# Side-chain swaps in a nanobody modelled against a DUF4254 protein

The target was a DUF4254 domain-containing protein from Rhodoferax sp., possibly a single domain of it: MQATADDISAFEAAKDCLAYWIDIHNGMIADECGAPMPDIDLLASLRSERSKLARLRAALHISDSAEIARVLGEYGEMLSVWRDQHHPLAA

The starting binder was a nanobody (VHH), numbered sequentially along its chain: QVQLQESGGGLVQAGGSLRLSCAAAGRSVSDLDMGWFRQAPGKEREFVGTMRGDTGSTYYADSVKGRFIISRDNAKNTVYLQMNSLKPEDTAVYYCAAGLTVSRTDALILYWGQGTQVTVSS

Predicted complex (target, then binder):
């Protein structure tokens, strides 16, 4: 199957979405590591999820249109939900 | 869009057992961390326990460790909280929560259920 401009755009958007989630986890890990009494279970959970996100991003191929659509749909929607719940509240 | 619906709450005698259910719609429960929080009258909402999505690994608040067990049924897209050796101090509204990470902090919790009441009488 020939990759179109839309296919390339969807692939890059899916990778960017996963990178954004990784960055959110990086920030939370850094904040928790700097806390007076870091929560070991929270850090383990954050690092585990960051690793899962990194592996998913690395495994994504432009030719796997079903997986790209799944990732963009699911992680994109979760990112939108997160932004609406956390960024507006924090401002 | 994920919807969470708790059920199974009720009145139970101290020392008894109860199993809560959290039915999820819109996503597979194996794709998200799933957990439980509770809020007693006049208190802030507190963490009970969590299960990691793809591994199924669990961890719990110290106050419930050894008494409560989180499990799931992927075919029914449902997460359970088995509560054993119940105490009056376990009385609370129990909430199901889902997100990329469900932990003592709620910063990465994306979806909440409506809650189910558990009352433990002495």
């Amino acid at each position: 199957m020939q990759a179109t401009a839309d296919d390339i755009s969807a692939f890059e958007a899916a990778k960017d979405c996963l990178a954004y989630w990784i960055d959110i986890h990086n920030g939370m890990i850094a904040d928790e590591c700097g806390a007076p009494m870091p929560d070991i279970d929270l850090l383990a959970s954050l690092r585990s999820e960051r690793s899962k996100l990194a592996r998913l991003r690395a495994a994504l191929h432009i030719s796997d249109s079903a997986e790209i659509a799944r990732v963009l749909g699911e992680y994109g929607e979760m990112l939108s939900v997160w932004r609406d719940q956390h960024h507006p509240l924090a401002a | 869009q994920v919807q969470l619906q708790e059920s199974g709450g009720g009145l139970v005698q101290a020392g008894g057992s109860l199993r809560l259910s959290c039915a999820a719609a819109g996503r597979s429960v194996s794709d998200l961390d799933m957990g439980w929080f509770r809020q007693a009258p006049g208190k802030e909402r507190e963490f009970v326990g969590t299960m990691r999505g793809d591994t199924g690994s669990t961890y719990y608040a110290d106050s419930v460790k050894g008494r409560f067990i989180i499990s799931r049924d992927n075919a029914k897209n449902t997460v359970y909280l088995q509560m054993n050796s119940l105490k009056p101090e376990d009385t609370a509204v129990y909430y199901c929560a889902a997100g990329l990470t469900v932990s003592r902090t709620d910063a990465l919790i994306l979806y909440w259920g409506q809650g189910t009441q558990v009352t433990v009488s002495s």

The site was mostly helical. It combined a hydrophobic surface, formed by target W21, M28, L42, L46, M78, V81 and W82, with acidic residues such as D39, E74 and E77 and the polar loop residues Q85 and H86. In the starting design, the binder's CDR3 covered most of this surface through L100, T101, T105, A107, L108, L110 and Y111. Binder R27 in CDR1 formed a salt bridge with target E74, and binder R52 in CDR2 hydrogen-bonded to target S45.

Nothing was measured in the laboratory: all structures were predicted, and each effect was judged from the computed interface. Every mutant was made from the best design so far and compared with it.

## CDR3 on the helical face

The first mutant, S103V+L110I, outperformed the starting design in silico. Binder S103 had only grazed target L42, whereas valine packed against it, and binder T105 gave up its own contact there. Binder L110 had rested on target M78, V81 and W82, and isoleucine kept these contacts while also reaching W21. Binder Y111 gained a hydrogen bond to target E77 and packing against M78. Both swaps plausibly improved the fit to hydrophobic surface, but their contributions could not be separated. Both were carried forward.

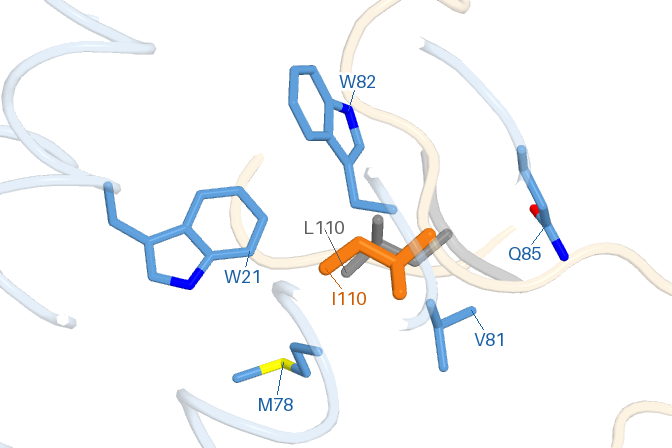
L110I is shown with target W21, M78, V81, W82 and Q85, with the old side chain in gray, the new one in orange and target residues in blue. These views use one predicted model apiece and draw its polar contacts as dashes; some don't hold up in repeat predictions, and the text doesn't count them.

I110T was expected to hurt badly, and the mutant could not be placed on the target with confidence. Threonine branches at the same carbon as isoleucine, but it is shorter and carries a hydroxyl. Among target W21, M78, V81 and W82, that hydroxyl would probably be buried without a good partner, while less carbon would be available for packing. Isoleucine stayed.

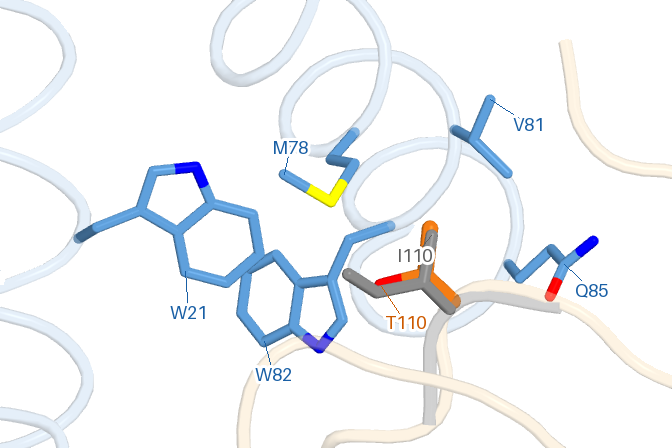
I110T is laid onto the earlier design's pose, beside target W21, M78, V81, W82 and Q85.

D106G was expected to help, and this mutant became the best design so far. The binder's aspartate had made only a glancing contact with target H86, and glycine made no consistent contact. Nearby, binder V103 now also packed on target M28. The benefit may have been indirect, since glycine allows backbone angles that other residues disfavor and could have let the loop settle. Removing a negative charge near an acid-rich site may also have contributed.

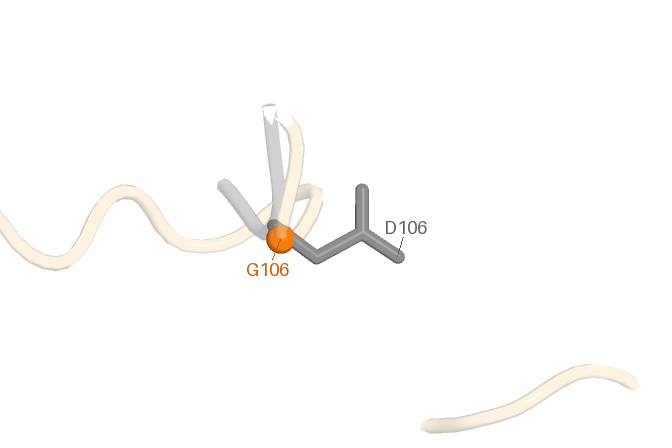
D106G is shown in close-up, with no target residue near enough to be drawn.

## CDR1, CDR2 and CDR3 around the target's hydrophobic surface

With L32N, the binder underperformed by a wide margin in silico and had no reliable pose. Binder L32, in CDR1, had only brushed target M78, so direct contact hardly accounted for a loss of this size. One possibility is that the leucine supported the binder's own loops at the edge of the hydrophobic surface, a role poorly suited to a polar amide.

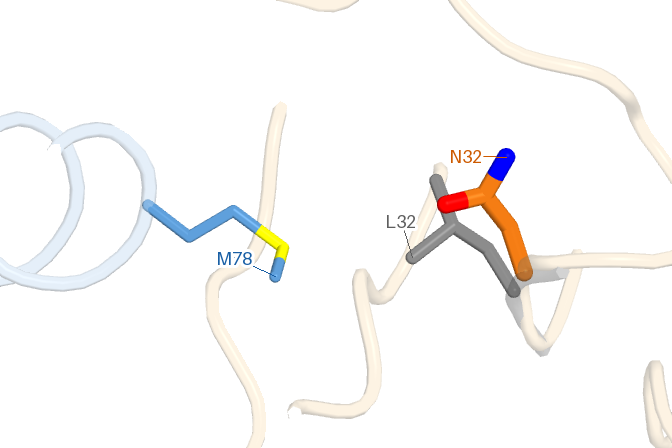
L32N is superimposed on the earlier design's pose, next to target M78.

L32D was likewise expected to hurt severely, and again no dependable complex emerged. Aspartate resembles leucine in outline but is charged and costly to remove from water. It would be a poor neighbor for target M78 and might also be repelled by target E74, on the same helix.

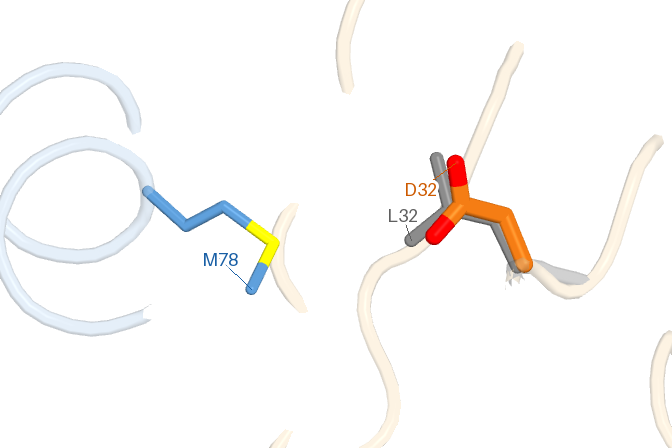
L32D is placed in the earlier design's pose, with target M78 drawn.

The double mutant R52Y+I110R underperformed heavily in silico, with no trustworthy binding mode. Binder R52 had packed against target S45 and hydrogen-bonded to it, contacts that a rigid tyrosine might not reproduce. At binder position 110, arginine brought a long, charged side chain to the place where isoleucine had sat among target W21, M78, V81 and W82. The second swap looked the more disruptive on chemical grounds, although neither was tested alone.

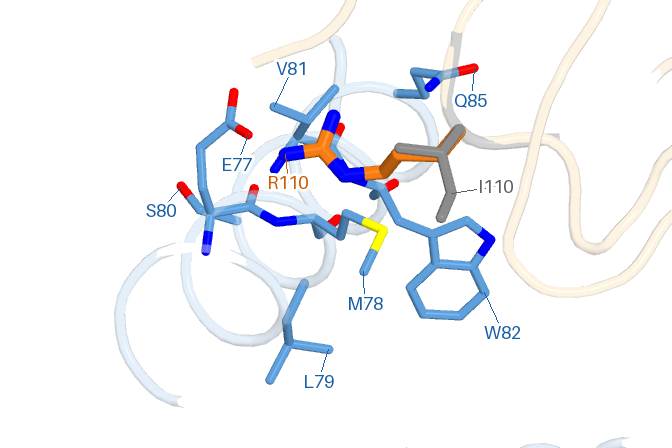
I110R is laid onto the earlier design's pose, among target residues including E77, M78, V81, W82 and Q85.

L32G was also expected to hurt greatly, and its placement on the target was uncertain. Glycine introduced no polar side chain, so unwanted polarity could not be the whole explanation at this position. Together with the asparagine and aspartate mutants, it suggested that binder position 32 needed hydrophobic bulk, even though leucine made little contact with target M78. Leucine was retained.

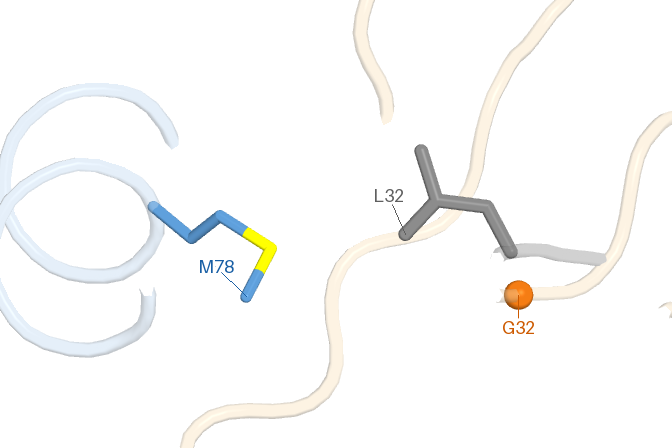
L32G is overlaid on the earlier design's pose, near target M78.

## CDR3 between target M28 and W82

L108P fell far short of the best design so far in silico and yielded no convincing pose. Binder L108 had packed on target M28 and W82. Proline restricts the backbone and lacks an amide hydrogen, so it may have distorted the stretch of CDR3 that lay against the target's W82, Q85 and H86.

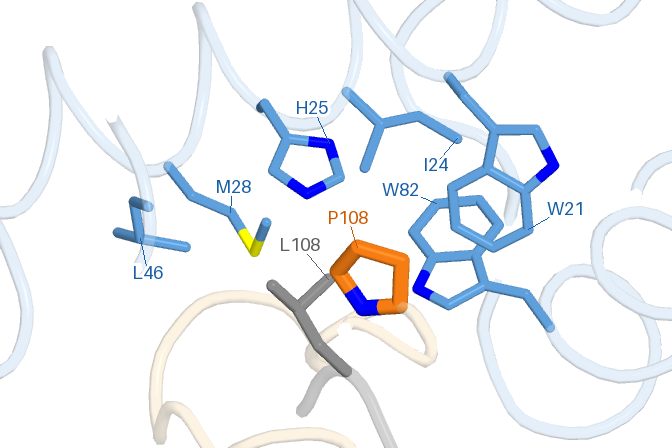
L108P is shown with target W21, I24, H25, M28, L46 and W82.

A large penalty was also expected from L100R, for which the model found no secure placement. Binder L100 had occupied a central position, packing against target W21, H25, E49, Y75 and M78. Arginine could in principle pair with target E49, but the surroundings were largely aromatic and nonpolar. The cost of fitting a longer, charged side chain there probably outweighed any such pairing.

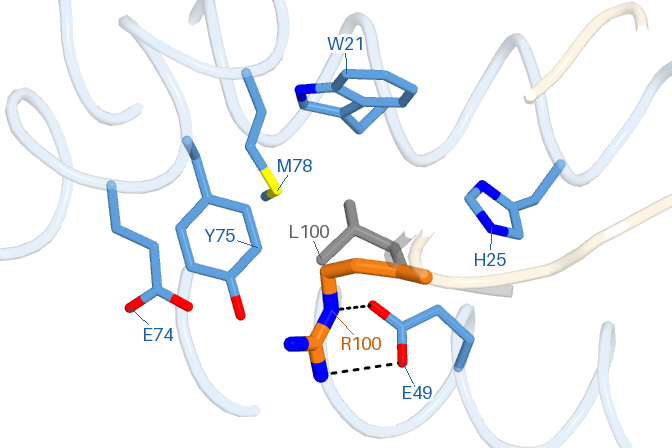
L100R is shown with target W21, H25, E49, E74, Y75 and M78.

R27Y+L108I strongly underperformed in silico, and its pose was not reliable either. Binder R27 had packed on target E74 and M78 and formed a salt bridge with E74, which neutral tyrosine could not supply. Isoleucine at binder position 108 preserved hydrophobicity but moved the branch next to the backbone, possibly crowding the loop near target M28 and W82. Either swap, or both, could have been responsible.

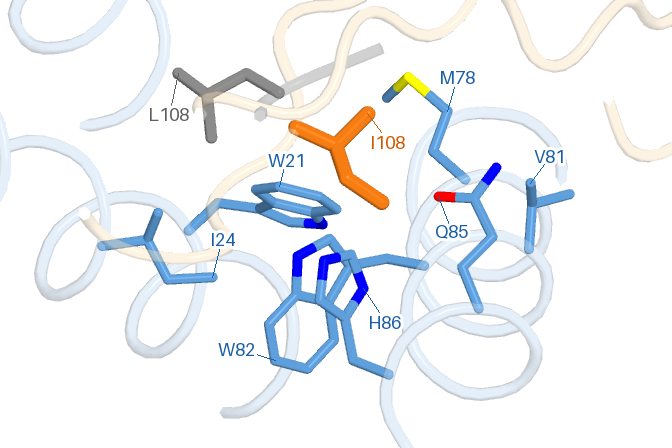
L108I is shown with target residues including W21, I24, M78, W82 and H86.

I109V made essentially no difference in silico and was not kept. Binder I109 had only skimmed target W82 and Q85, and valine lay just as loosely against these residues and H86. Elsewhere, binder L100 lost its packing on target H25, and binder R52 came close to the like charge of target K52. Position 109 appeared peripheral enough to tolerate the loss of a carbon.

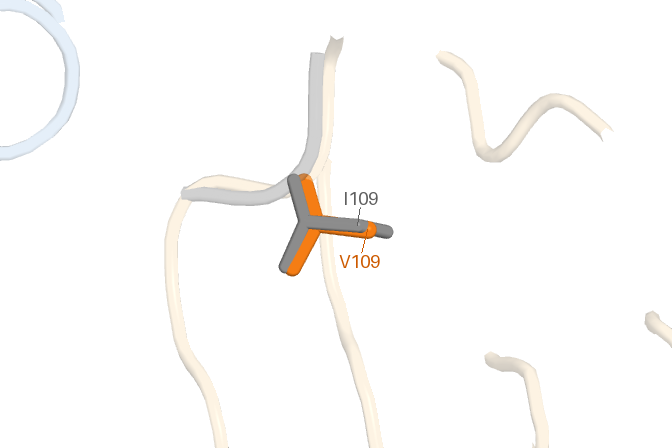
I109V is shown in close-up, without any target residue close enough to appear.

L108G outperformed the best design so far in silico and was carried forward. Leucine's packing on target M28 and W82 dwindled to a light touch with glycine, but neighboring residues gained contacts. Binder A107 packed on target M28, binder V103 reached target L46, and binder R104 formed a salt bridge with target E32. In exchange, binder T101 left target S45 and binder Y111 lost its hydrogen bond to target E77. A small, flexible residue probably let the loop seat better as a whole, which would also fit the poor result with rigid proline.

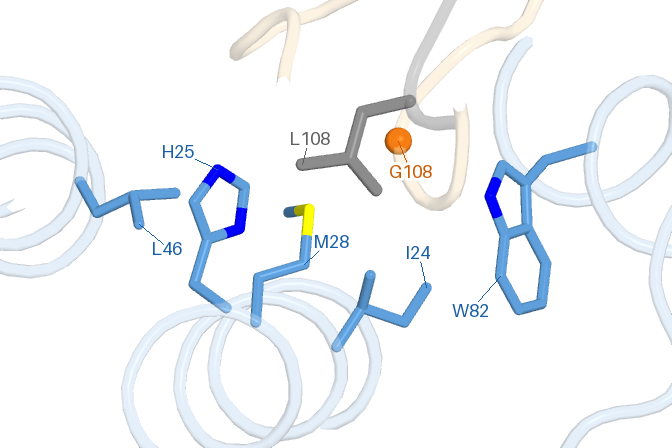
L108G is shown with target I24, H25, M28, L46 and W82.

## CDR1, CDR2 and the C-terminal end of CDR3

L32F+D33S was expected to help. Where binder L32 had made marginal contact, phenylalanine packed on target M78, a favorable pairing of an aromatic ring with methionine. Neither aspartate nor serine at binder position 33 contacted the target consistently. Binder R104 gained a salt bridge with target D39, and binder Y111 recovered its hydrogen bond to target E77. The result agreed with a need for hydrophobic bulk at position 32, but removing the neighboring negative charge may have mattered too. Both swaps were kept.

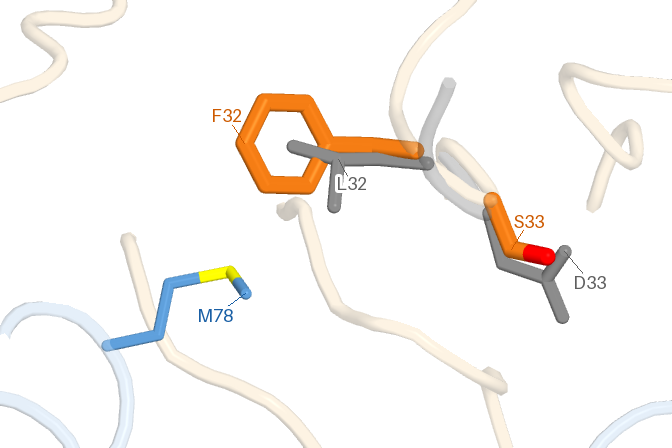
L32F+D33S is shown with target M78.

Y59M+I110L underperformed by a large margin in silico. Binder Y59 had packed on target D39 and hydrogen-bonded to it, whereas methionine, which has no hydroxyl, lay against target D41 instead. Leucine at binder position 110 kept target W21, M78 and W82 and the backbone hydrogen bond to Q85, but lost V81. Binder R104 also lost its salt bridge to target E32, binder A107 its packing on target M28, and binder Y111 its hydrogen bond to target E77. These scattered losses suggested a broader shift of CDR3 that could not be assigned to either swap.

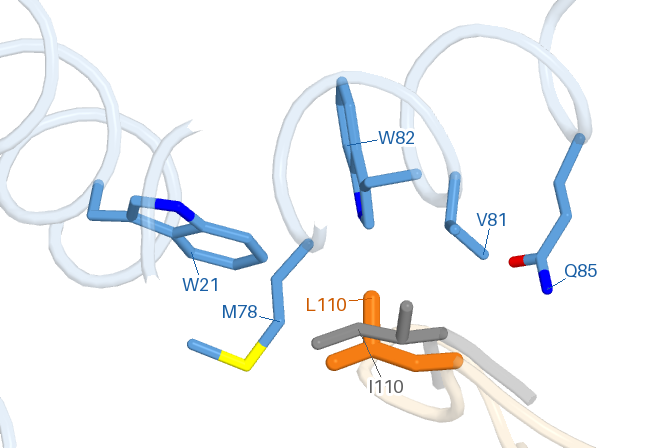
I110L is shown with target W21, M78, V81, W82 and Q85.

I109V+I110V performed about as well as the best design so far in silico and did not replace it. Binder position 109 remained peripheral, and V110 reproduced isoleucine's packing on target W21, M78, V81 and W82 as well as its backbone hydrogen bond to Q85. Binder L100 gained contact with target L53, while binder R52 lost its hydrogen bond to target S45. Valine and threonine are similar in size and shape, so the earlier result with I110T probably reflected polarity more than lost volume, although the two were tested in different backgrounds.

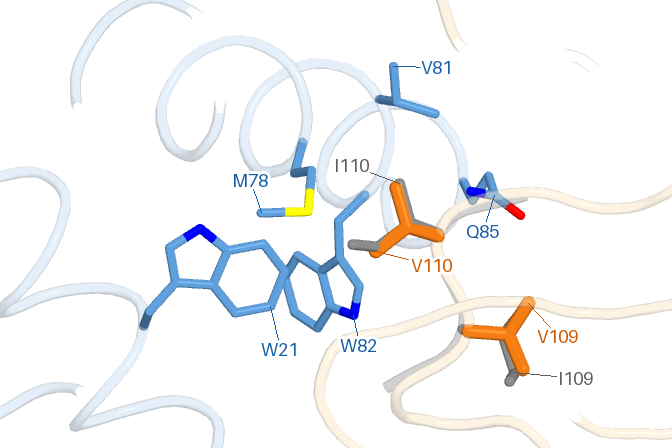
I109V+I110V is shown with target W21, M78, V81, W82 and Q85.

Y111R was expected to hurt substantially. The binder's tyrosine had hydrogen-bonded to target E77 and packed on V81, whereas arginine made only faint contact with target V81 and Q85 and did not pair with E77. Binder I110 also lost target V81, and binder R104 lost its salt bridge with target D39. The aromatic ring apparently steadied this end of CDR3 in a way that a flexible, positive side chain did not, despite the nearby acid.

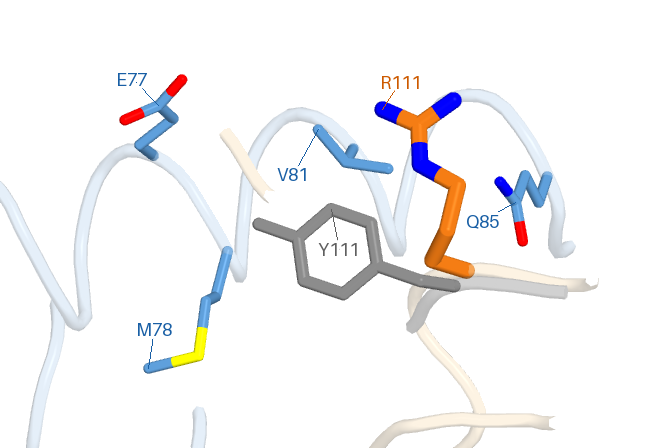
Y111R is shown with target E77, M78, V81 and Q85.

G108Y underperformed in silico, though less severely than the other rejected swaps at this position had against their own parent design. Tyrosine packed on target I24, M28 and W82, where glycine had made little contact. However, binder A107 lost target M28, binder V103 lost target L46, and binder Y59 lost its hydrogen bond to target D39. The bulky ring seemed to gain its contacts at the expense of the rest of the interface, and glycine stayed.

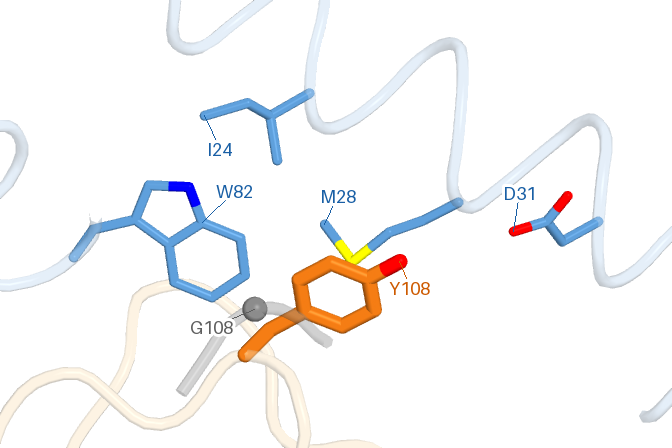
G108Y is shown with target I24, M28, D31 and W82.

## The complete interface

The best design overall carried L32F+D33S+S103V+D106G+L108G+I110 in place of the starting residues, the last through L110I. It far outperformed the starting design in silico, and its interface was predicted with confidence.

Its sequence was: QVQLQESGGGLVQAGGSLRLSCAAAGRSVSDFSMGWFRQAPGKEREFVGTMRGDTGSTYYADSVKGRFIISRDNAKNTVYLQMNSLKPEDTAVYYCAAGLTVVRTGAGIIYWGQGTQVTVSS

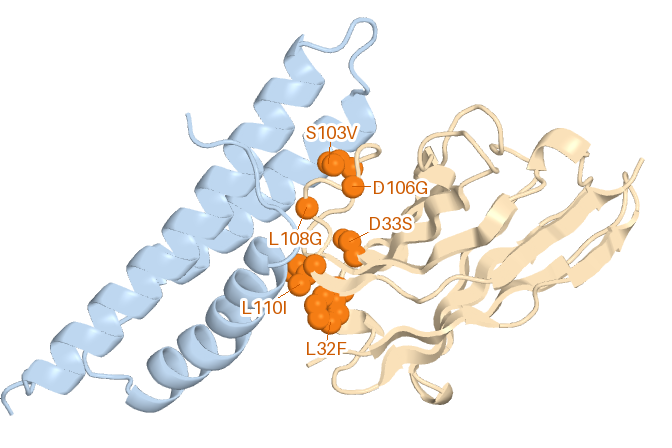
The whole final complex is shown with the target in pale blue, the binder in pale orange and the side chains that differ from the start as orange spheres.

The predictions favored a hydrophobic center built mainly from CDR3. Binder position 100 suited leucine against target W21, H25, E49 and M78. Position 110 suited a nonpolar, beta-branched residue, isoleucine or valine, against target W21, M78, V81 and W82. Binder V103 covered target M28, L42 and L46, and binder position 32 called for hydrophobic bulk beside target M78, with phenylalanine in the best design.

Glycine was preferred at binder positions 106 and 108, probably because it let the loop lie close. In that arrangement, the backbone of binder G106, A107 and I110 hydrogen-bonded to the target's W82, Q85 and H86 region. Around the edge, binder R27 paired with target E74 and binder R104 with target E32 and D39, while binder R52, Y59 and Y111 hydrogen-bonded to target S45, D39 and E77, respectively. Of these edge residues, only Y111 was tested alone, and tyrosine was strongly favored over arginine.

The predictions argued against polar or charged side chains at binder positions 32, 100 and 110, glycine at 32, and proline or bulky residues at 108. Positive charge suited this target where it could pair with exposed acids at the rim, and appeared costly wherever it displaced hydrophobic packing.